The target is a metal-binding protein from Moritella, possibly one domain of it. The binder is a nanobody of 119 residues, numbered sequentially.

Target sequence: MTESIHGREIVALLAAQSQGMKEAELLNLIGKQFPQDLFHTCKIKGMDKAQILANMMTKGRIVEKNSVLVAETSCGCKNK

Starting design, the first parent: QVQLVESGGGLVQAGGSLRLSCAASGIISSIYRMGWYRQAPGKERELVAGIIAFDGGTYYADSVKGRFTISRDNAKNTVYLQMNSLKPEDTAVYYCAARIYSDYYSLYWGQGTQVTVSS

Backbone model:
């Protein structure tokens, strides 16, 4: 069955990119890394890659700076 | 195939308030995210605020948090930016933008509305 990916994996993927990424490039990378295109958070399930990216932006985990997206280091209780 | 029209810009004194509107038309069912960007002369266009069609979630640039509020009406065809406690630094052309579902996740822009904050 298709395994759903937690949004923190998207944040971690972006964090590994040190210089951030343009949104289109990040969405392409997410699609290649997680081809099942099924994501969740603790509160919301059944999101596609565009939806989970936008959700991480509303949570402040991903922010847009200088025309690229960067991962923010603020950490919630959801780390393990 | 989405058109965005901004309105509500103008001249306002520092400390004042202004409300921008962005009306969307065309194939609006494909829009998953809308937002506001701004560009001051000689600077790059920067994010101000965004709102997600899916769940109504919002996000803001640090420079406007607590002062600006993005919202949409129930029809989801119009997005607003309420700007309070305006500063001369907020002077810029404000652009509405929409992200749509597509192979390239296209970004559509309005033509912009001038906001000028005088001291």
């Amino acid at each position: 069955m298709t395994e759903s990916i937690h949004g923190r994996e998207i944040v971690a993927l972006l964090a590994a990119q040190s210089q951030g990424m343009k949104e289109a490039e990040l969405l392409n990378l997410i699609g290649k890394q997680f081809p099942q295109d099924l994501f969740h958070t603790c509160k919301i399930k059944g999101m596609d890659k565009a939806q989970i990216l936008a959700n991480m932006m509303t949570k402040g985990r991903i922010v847009e700076k200088n025309s690229v997206l960067v991962a923010e280091t603020s950490c919630g209780c959801k780390n393990k | 195939q989405v058109q965005l029209v901004e309105s509500g810009g103008g001249l306002v004194q520092a400390g004042g308030s202004l409300r921008l509107s962005c009306a969307a038309s065309g194939i609006i069912s494909s829009i998953y995210r809308m937002g506001w960007y701004r560009q001051a002369p000689g600077k790059e266009r920067e994010l101000v605020a965004g709102i997600i069609a899916f769940d109504g979630g919002t996000y803001y640039a640090d420079s406007v948090k607590g002062r600006f509020t993005i919202s949409r009406d129930n029809a989801k065809n119009t997005v607003y930016l309420q700007m309070n406690s305006l500063k001369p630094e907020d002077t810029a052309v404000y652009y509405c933008a929409a992200r749509i579902y597509s192979d390239y996740y296209s970004l559509y822009w309005g033509q912009g509305t001038q906001v000028t904050v005088s001291s």

Structures and effects alike were computed, by prediction and by assessment of the modelled interface; nothing was measured.

In the starting model, the nanobody sat across helical and loop surfaces of the target. From CDR1, binder Y32 lay against target A50, and binder R33 formed a salt bridge with target E23. From CDR2, I52, F54 and Y59 covered an apolar region that included target I44, M47, A54 and M57. From CDR3, R99 paired with E23, Y101 hydrogen-bonded to Q51, and Y105 contacted L27, K49 and A50. Framework residues Y37 and L47 met target E64. Each design below was compared with the parent, the best design so far.

## Design 1: positions 33, 54 and 55

R to Y at position 33, F to M at position 54 and D to T at position 55 were together predicted to weaken binding by a large margin. The parent was retained. In it, R33 paired with target E23, F54 covered I44, M47 and Q51, and D55 only grazed I44 and N55. The variant gave no dependable placement for the new side chains. Loss of the positive charge facing E23 may have contributed, but the three effects could not be separated.

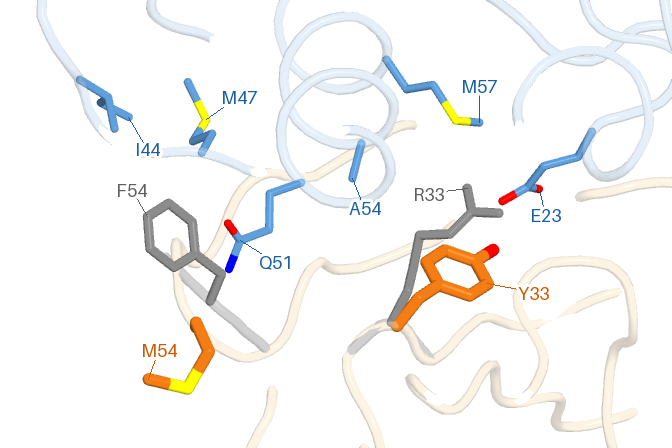
Close-up of R33Y and F54M laid onto the earlier design's pose, with the old side chains gray, the new ones orange and target residues E23, I44, M47, Q51, A54 and M57 blue. Here and below, any dashes link polar atoms that lie close in one sampled model; the text counts only contacts that most of the models share.

## Design 2: position 54

Following F to Y at position 54, the binder–target complex was predicted to show impaired binding, and the parent stayed in place. F54, in CDR2, had rested on target I44, M47 and Q51. No trustworthy pose was obtained for Y54, so its new contacts were unknown. The added hydroxyl probably suited this largely apolar site less well than the plain phenylalanine ring.

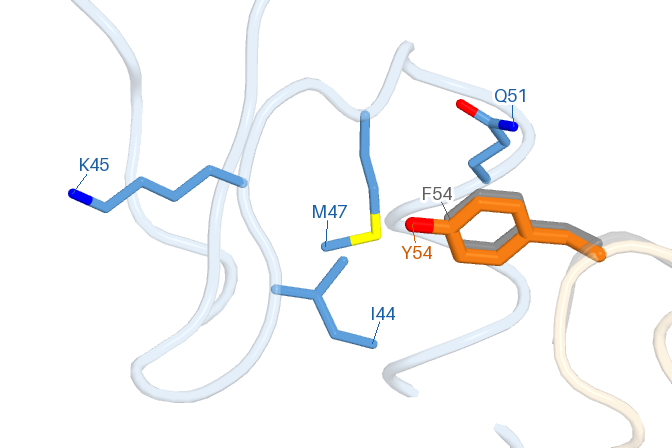
Close-up of F54Y with target residues I44, K45, M47 and Q51.

## Design 3: position 101

Relative to the parent, Y to F at position 101 was predicted to weaken the association with the target. It was not carried forward. Y101, in CDR3, had hydrogen-bonded to target Q51. Phenylalanine keeps the ring but lacks the hydroxyl, so loss of that bond was a plausible cause, although the variant's own pose was too uncertain to confirm it.

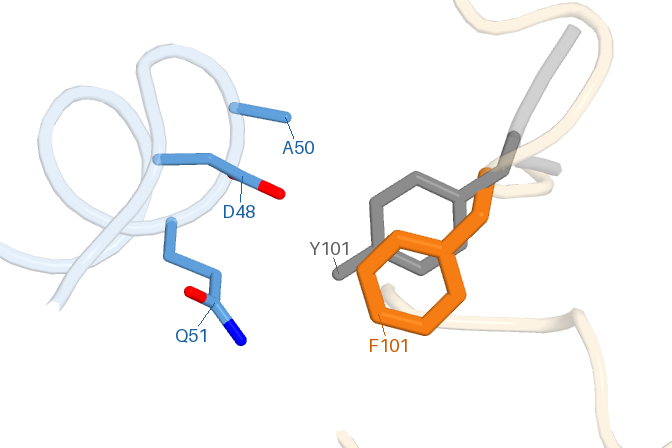
Close-up of Y101F with target residues D48, A50 and Q51.

## Design 4: position 102

Carrying S to N at position 102, the binder was predicted to be improved in binding in relation to the parent, and it became the new parent. Neither S102 nor N102, in CDR3, held a steady contact with the target. Nearby, Y101 exchanged its hydrogen bond to target Q51 for contact with A50. The contacts did not explain why this exchange should have been favourable.

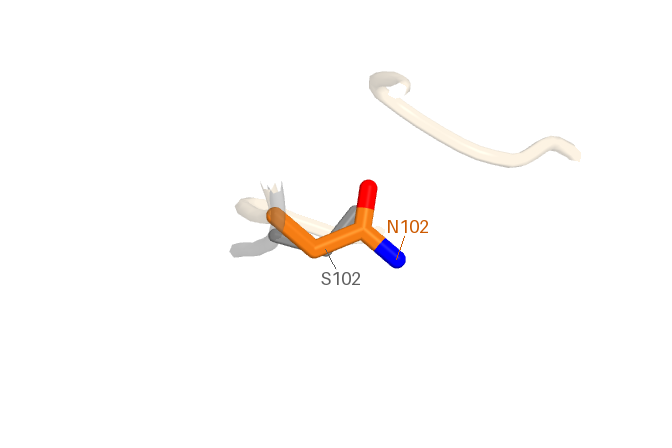
Close-up of S102N, with no target residue close enough to be drawn.

## Design 5: position 101

Y to P at position 101 was predicted to weaken binding, and the parent was unchanged. Y101 had been lying against target A50, whereas P101 made no steady contact with the target. Proline has neither an aromatic ring nor a hydroxyl, and the smaller side chain probably left this part of the surface uncovered.

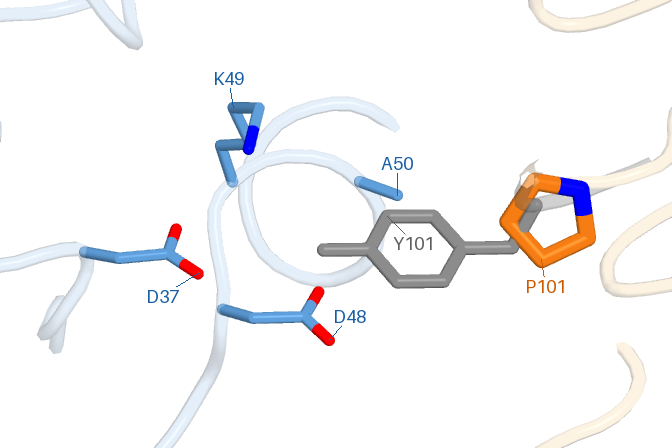
Close-up of Y101P with target residues D37, D48, K49 and A50.

## Design 6: position 32

Following Y to R at position 32, the binder–target complex was predicted to show impaired binding; the parent was kept. Y32, in CDR1, had hydrogen-bonded to target E23 and covered A50. R32 formed a salt bridge with E23, but the binder shifted, and contacts of R33 with M57, Y101 with A50 and Y105 with L27 disappeared. The new charge pair apparently did not compensate for the lost aromatic and apolar contacts.

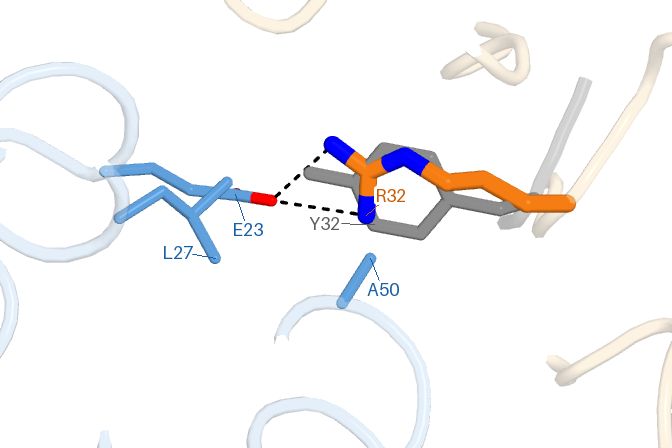
Close-up of Y32R with target residues E23, L27 and A50.

## Design 7: position 105

Relative to the parent, Y to E at position 105 was predicted to strengthen the association with the target, and the design was carried forward. Y105, in CDR3, had touched target A24 and L27; E105 kept only A24. Elsewhere, R33 gained a salt bridge with target E64, and Y101 gained contact and a hydrogen bond with D48. These polar gains may have outweighed the lost apolar contact, though how the substitution produced them was unclear.

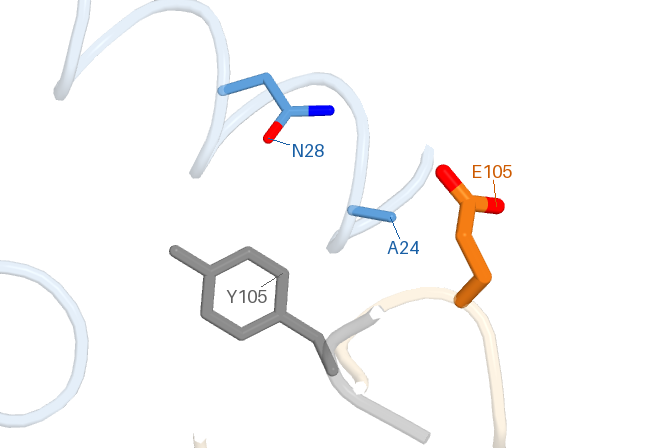
Close-up of Y105E, the old binder laid onto the new pose, with target residues A24 and N28.

## Design 8: position 32

Carrying Y to E at position 32, the binder was predicted to be much impaired in binding in relation to the parent, which therefore remained. Y32 had hydrogen-bonded to target E23 and lain against E23 and A50. E32 made only marginal contact with A50 and A54. R33 also lost M57 and its salt bridge with E64, and I52 lost T58. A negative charge near E23 was probably unfavourable, and the aromatic ring was gone as well.

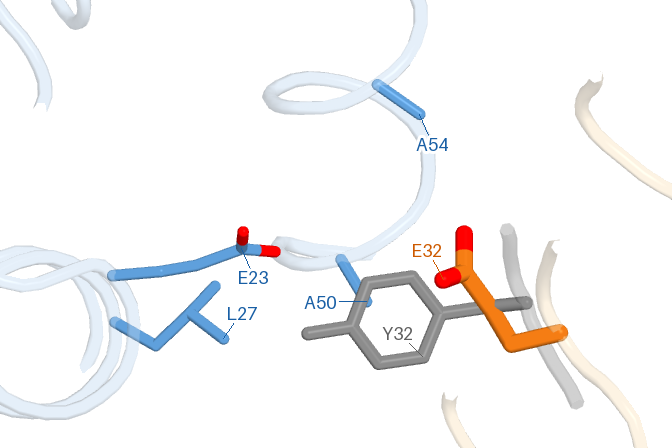
Close-up of Y32E with target residues E23, L27, A50 and A54.

## Design 9: positions 32, 54 and 59

Y to F at position 32, F to L at position 54 and Y to K at position 59 were together predicted to weaken binding greatly. None was adopted. In the parent, Y32 bonded to target E23 and covered A50, F54 lay on I44, M47 and Q51, and Y59 met M57 and T58. The variant's side chains could not be placed reliably. Reduced aromatic cover in CDR2 was a possible factor, but no single substitution could be blamed.

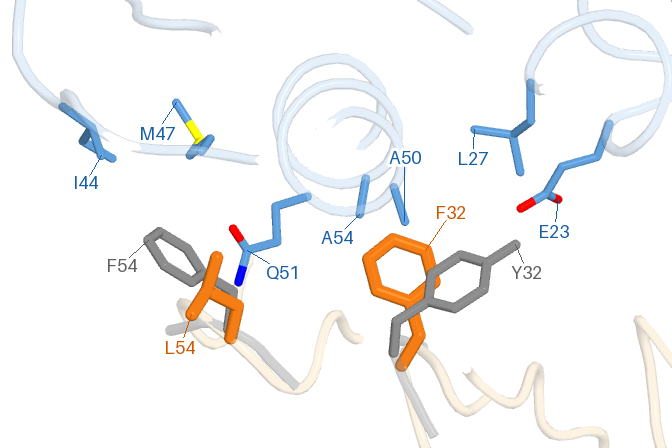
Close-up of Y32F and F54L laid onto the earlier design's pose, with target residues E23, L27, I44, M47, A50, Q51 and A54.

## Design 10: position 104

Following Y to L at position 104, the binder–target complex was predicted to show severely impaired binding, and the parent was not replaced. Y104, in CDR3, had spanned target A24, L27 and K49; L104 reached only L27. R33 lost its salt bridge with E64, and Y101 lost its contact and hydrogen bond with D48. Leucine is apolar but smaller than tyrosine and not aromatic, which probably reduced the cover.

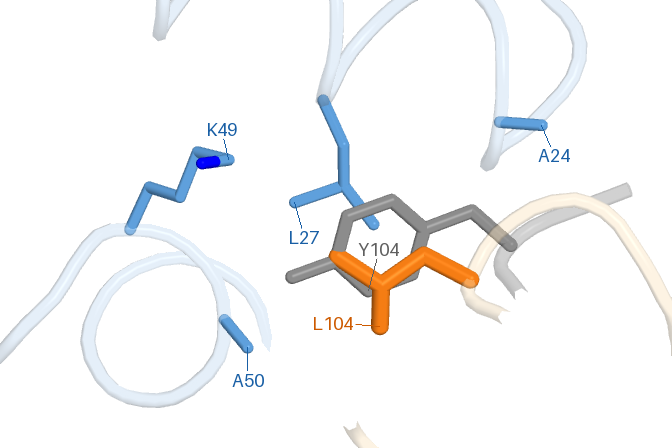
Close-up of Y104L with target residues A24, L27, K49 and A50.

## Design 11: position 58

Relative to the parent, T to Q at position 58 was predicted to weaken the association with the target, so the parent stood. Binder T58, at the edge of CDR2, had only a marginal contact with the target's own T58, and Q58 had the same. The contacts gave no explanation for the decline.

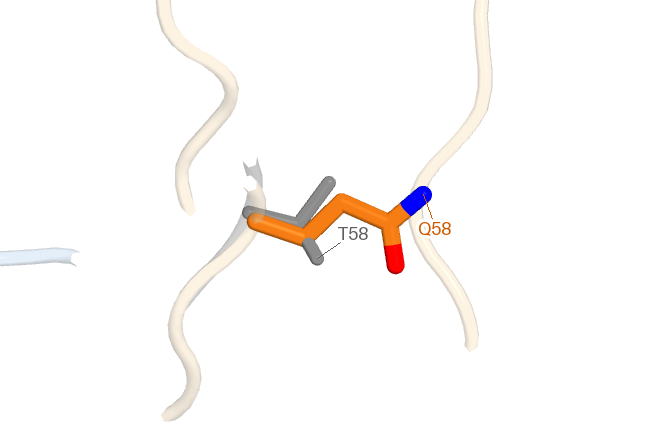
Close-up of T58Q, with no target residue close enough to be drawn.

## Design 12: position 99

Carrying R to G at position 99, the binder was predicted to be far poorer in binding in relation to the parent. The substitution was dropped. R99, in CDR3, had contacted target E23 and formed a salt bridge with it; G99 made no steady contact. Y101 gained a hydrogen bond to Q51 and Y104 gained A50, but R33 lost M57 and E64, and Y104 lost A24. Removing the charged partner of E23 was the likeliest cause.

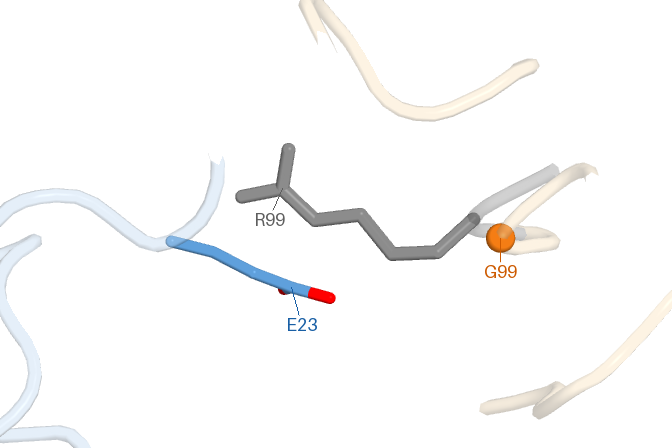
Close-up of R99G with target residue E23.

## Design 13: positions 52, 54 and 105

I to L at position 52, F to H at position 54 and E to F at position 105 were together predicted to weaken binding by a wide margin. The parent was preserved. There, I52 met target A54 and T58, F54 covered I44, M47 and Q51, and E105 touched A24. No firm pose emerged for the replacements. The more polar histidine may have suited the apolar site poorly, but the contributions remained entangled.

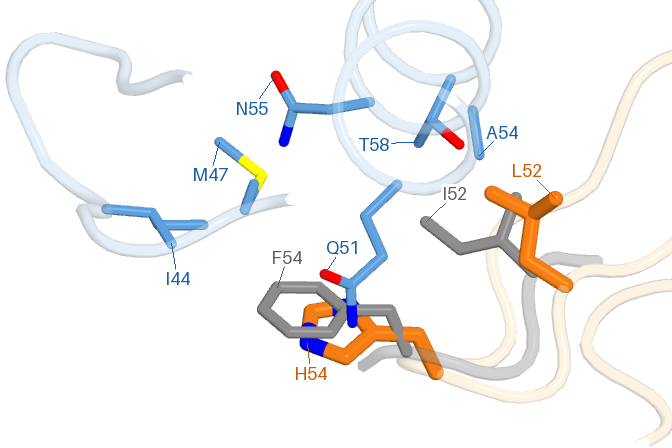
Close-up of I52L and F54H with target residues I44, M47, Q51, A54, N55 and T58.

## Design 14: position 101

Following Y to F at position 101, now in the later parent, the binder–target complex was predicted to show strongly impaired binding. The parent was left as it was. Y101 had hydrogen-bonded to target D48 and contacted D48 and A50; F101 only brushed both. R33 also lost its salt bridge with E64. Loss of the hydroxyl, and with it the polar link to D48, was the probable cause.

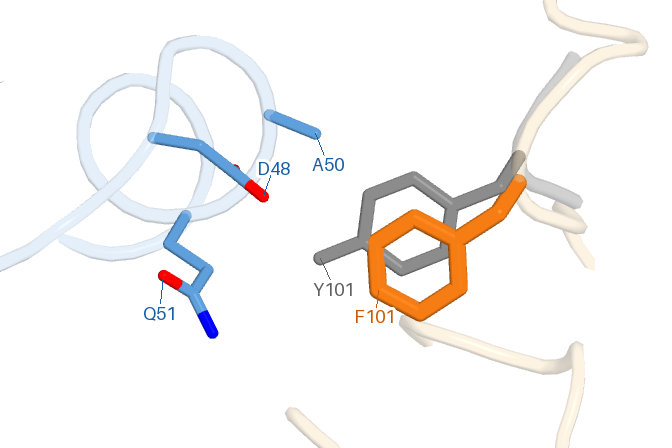
Close-up of Y101F with target residues D48, A50 and Q51.

## Design 15: position 52

Relative to the parent, I to F at position 52 was predicted to weaken the association with the target considerably, and it was not kept. I52, in CDR2, had touched target A54 and T58; F52 touched A54 and M57. F54 gained A54 but lost I44, Y32 lost its hydrogen bond to E23, and R33 lost M57. The bulkier ring probably disturbed its neighbours.

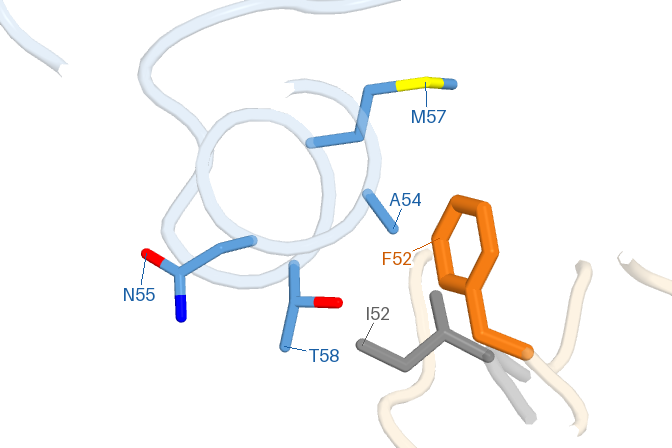
Close-up of I52F with target residues A54, N55, M57 and T58.

## Design 16: position 104

Carrying Y to Q at position 104, the binder was predicted to be heavily impaired in binding in relation to the parent, which again persisted. Y104 had covered target A24, L27 and K49. The pose of Q104 was not reliable enough to assign contacts. Glutamine is polar and lacks a ring, so it was probably a poor substitute beside A24 and L27.

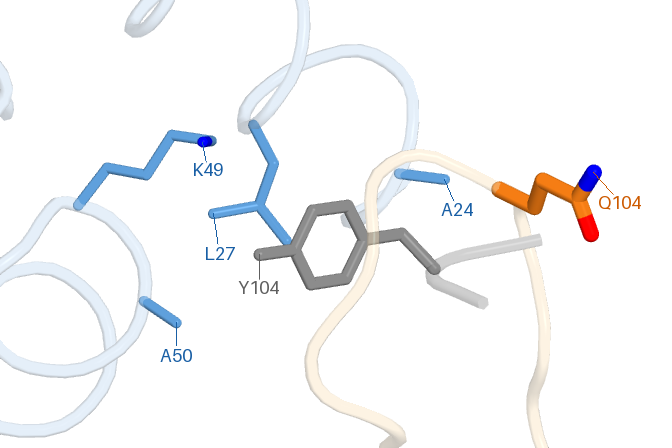
Close-up of Y104Q with target residues A24, L27, K49 and A50.

## Design 17: positions 99, 103 and 105

R to H at position 99, D to N at position 103 and E to Y at position 105 were together predicted to improve binding by a large margin, and the design became the parent. H99 replaced the salt bridge to target E23 with a hydrogen bond. Position 103 had no steady contact before or after. Y105 met E23, A24 and L27, where E105 had met only A24. Y101 gained L27 and K49 but lost D48, and Y104 lost A24. The broader aromatic contact may have helped, but the gain belonged to the combination.

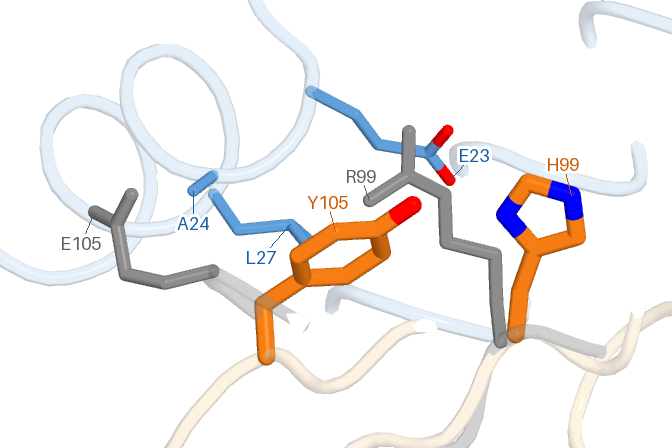
Close-up of R99H and E105Y, the old binder laid onto the new pose, with target residues E23, A24 and L27.

## Design 18: position 105

Following Y to S at position 105, the binder–target complex was predicted to show markedly impaired binding, and the parent was retained. Y105 had contacted target E23, A24 and L27, while S105 kept only A24. The small, polar serine probably could not replace the cover given by the tyrosine ring.

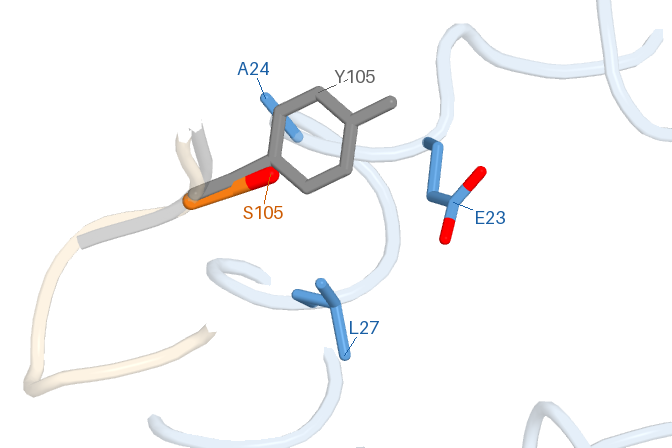
Close-up of Y105S with target residues E23, A24 and L27.

## Final design

The best design overall was the one from Design 17. It differed from the start by R to H at position 99, S to N at position 102 and D to N at position 103, with tyrosine restored at position 105. Its predicted binding was far better than that of the starting design, and its modelled interface was confident.

Final sequence: QVQLVESGGGLVQAGGSLRLSCAASGIISSIYRMGWYRQAPGKERELVAGIIAFDGGTYYADSVKGRFTISRDNAKNTVYLQMNSLKPEDTAVYYCAAHIYNNYYSLYWGQGTQVTVSS

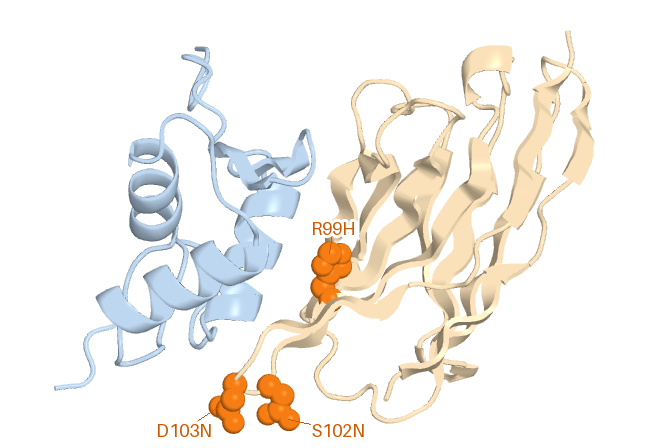
The whole final complex, with the target pale blue, the binder pale orange and the side chains that differ from the start shown as orange spheres.

## What this target wanted from a binder

The predictions favoured aromatic and apolar side chains over the target's helical and loop surfaces, combined with polar or positive groups facing E23 and E64. At position 54, phenylalanine was best supported: tyrosine alone was worse, while methionine, leucine and histidine failed only within combinations. At position 52, isoleucine was preferred to the bulkier phenylalanine; leucine was not tested alone.

At position 32, tyrosine served both E23 and A50, and neither arginine nor glutamate replaced it. Arginine at position 33 bridged E23 and E64 in the final model, though its replacement was never isolated. Position 99 needed a partner for E23: glycine was much worse, while histidine was accepted within a successful combination.

Tyrosine at position 101 was favoured over phenylalanine and proline, although its hydrogen bonds changed between parents and none remained in the final interface. Tyrosine at position 104 outperformed leucine and glutamine before the last improvement, but was not retested after it. Position 105 depended on context: glutamate helped in one parent, whereas tyrosine was part of the best design and serine was much worse there.

The predictions therefore advised against placing negative charge at position 32 near E23, stripping aromatic cover from CDR3, or adding bulk at position 52. The benefit of asparagine at position 102, and the cost of glutamine at position 58, remained unexplained by direct contacts.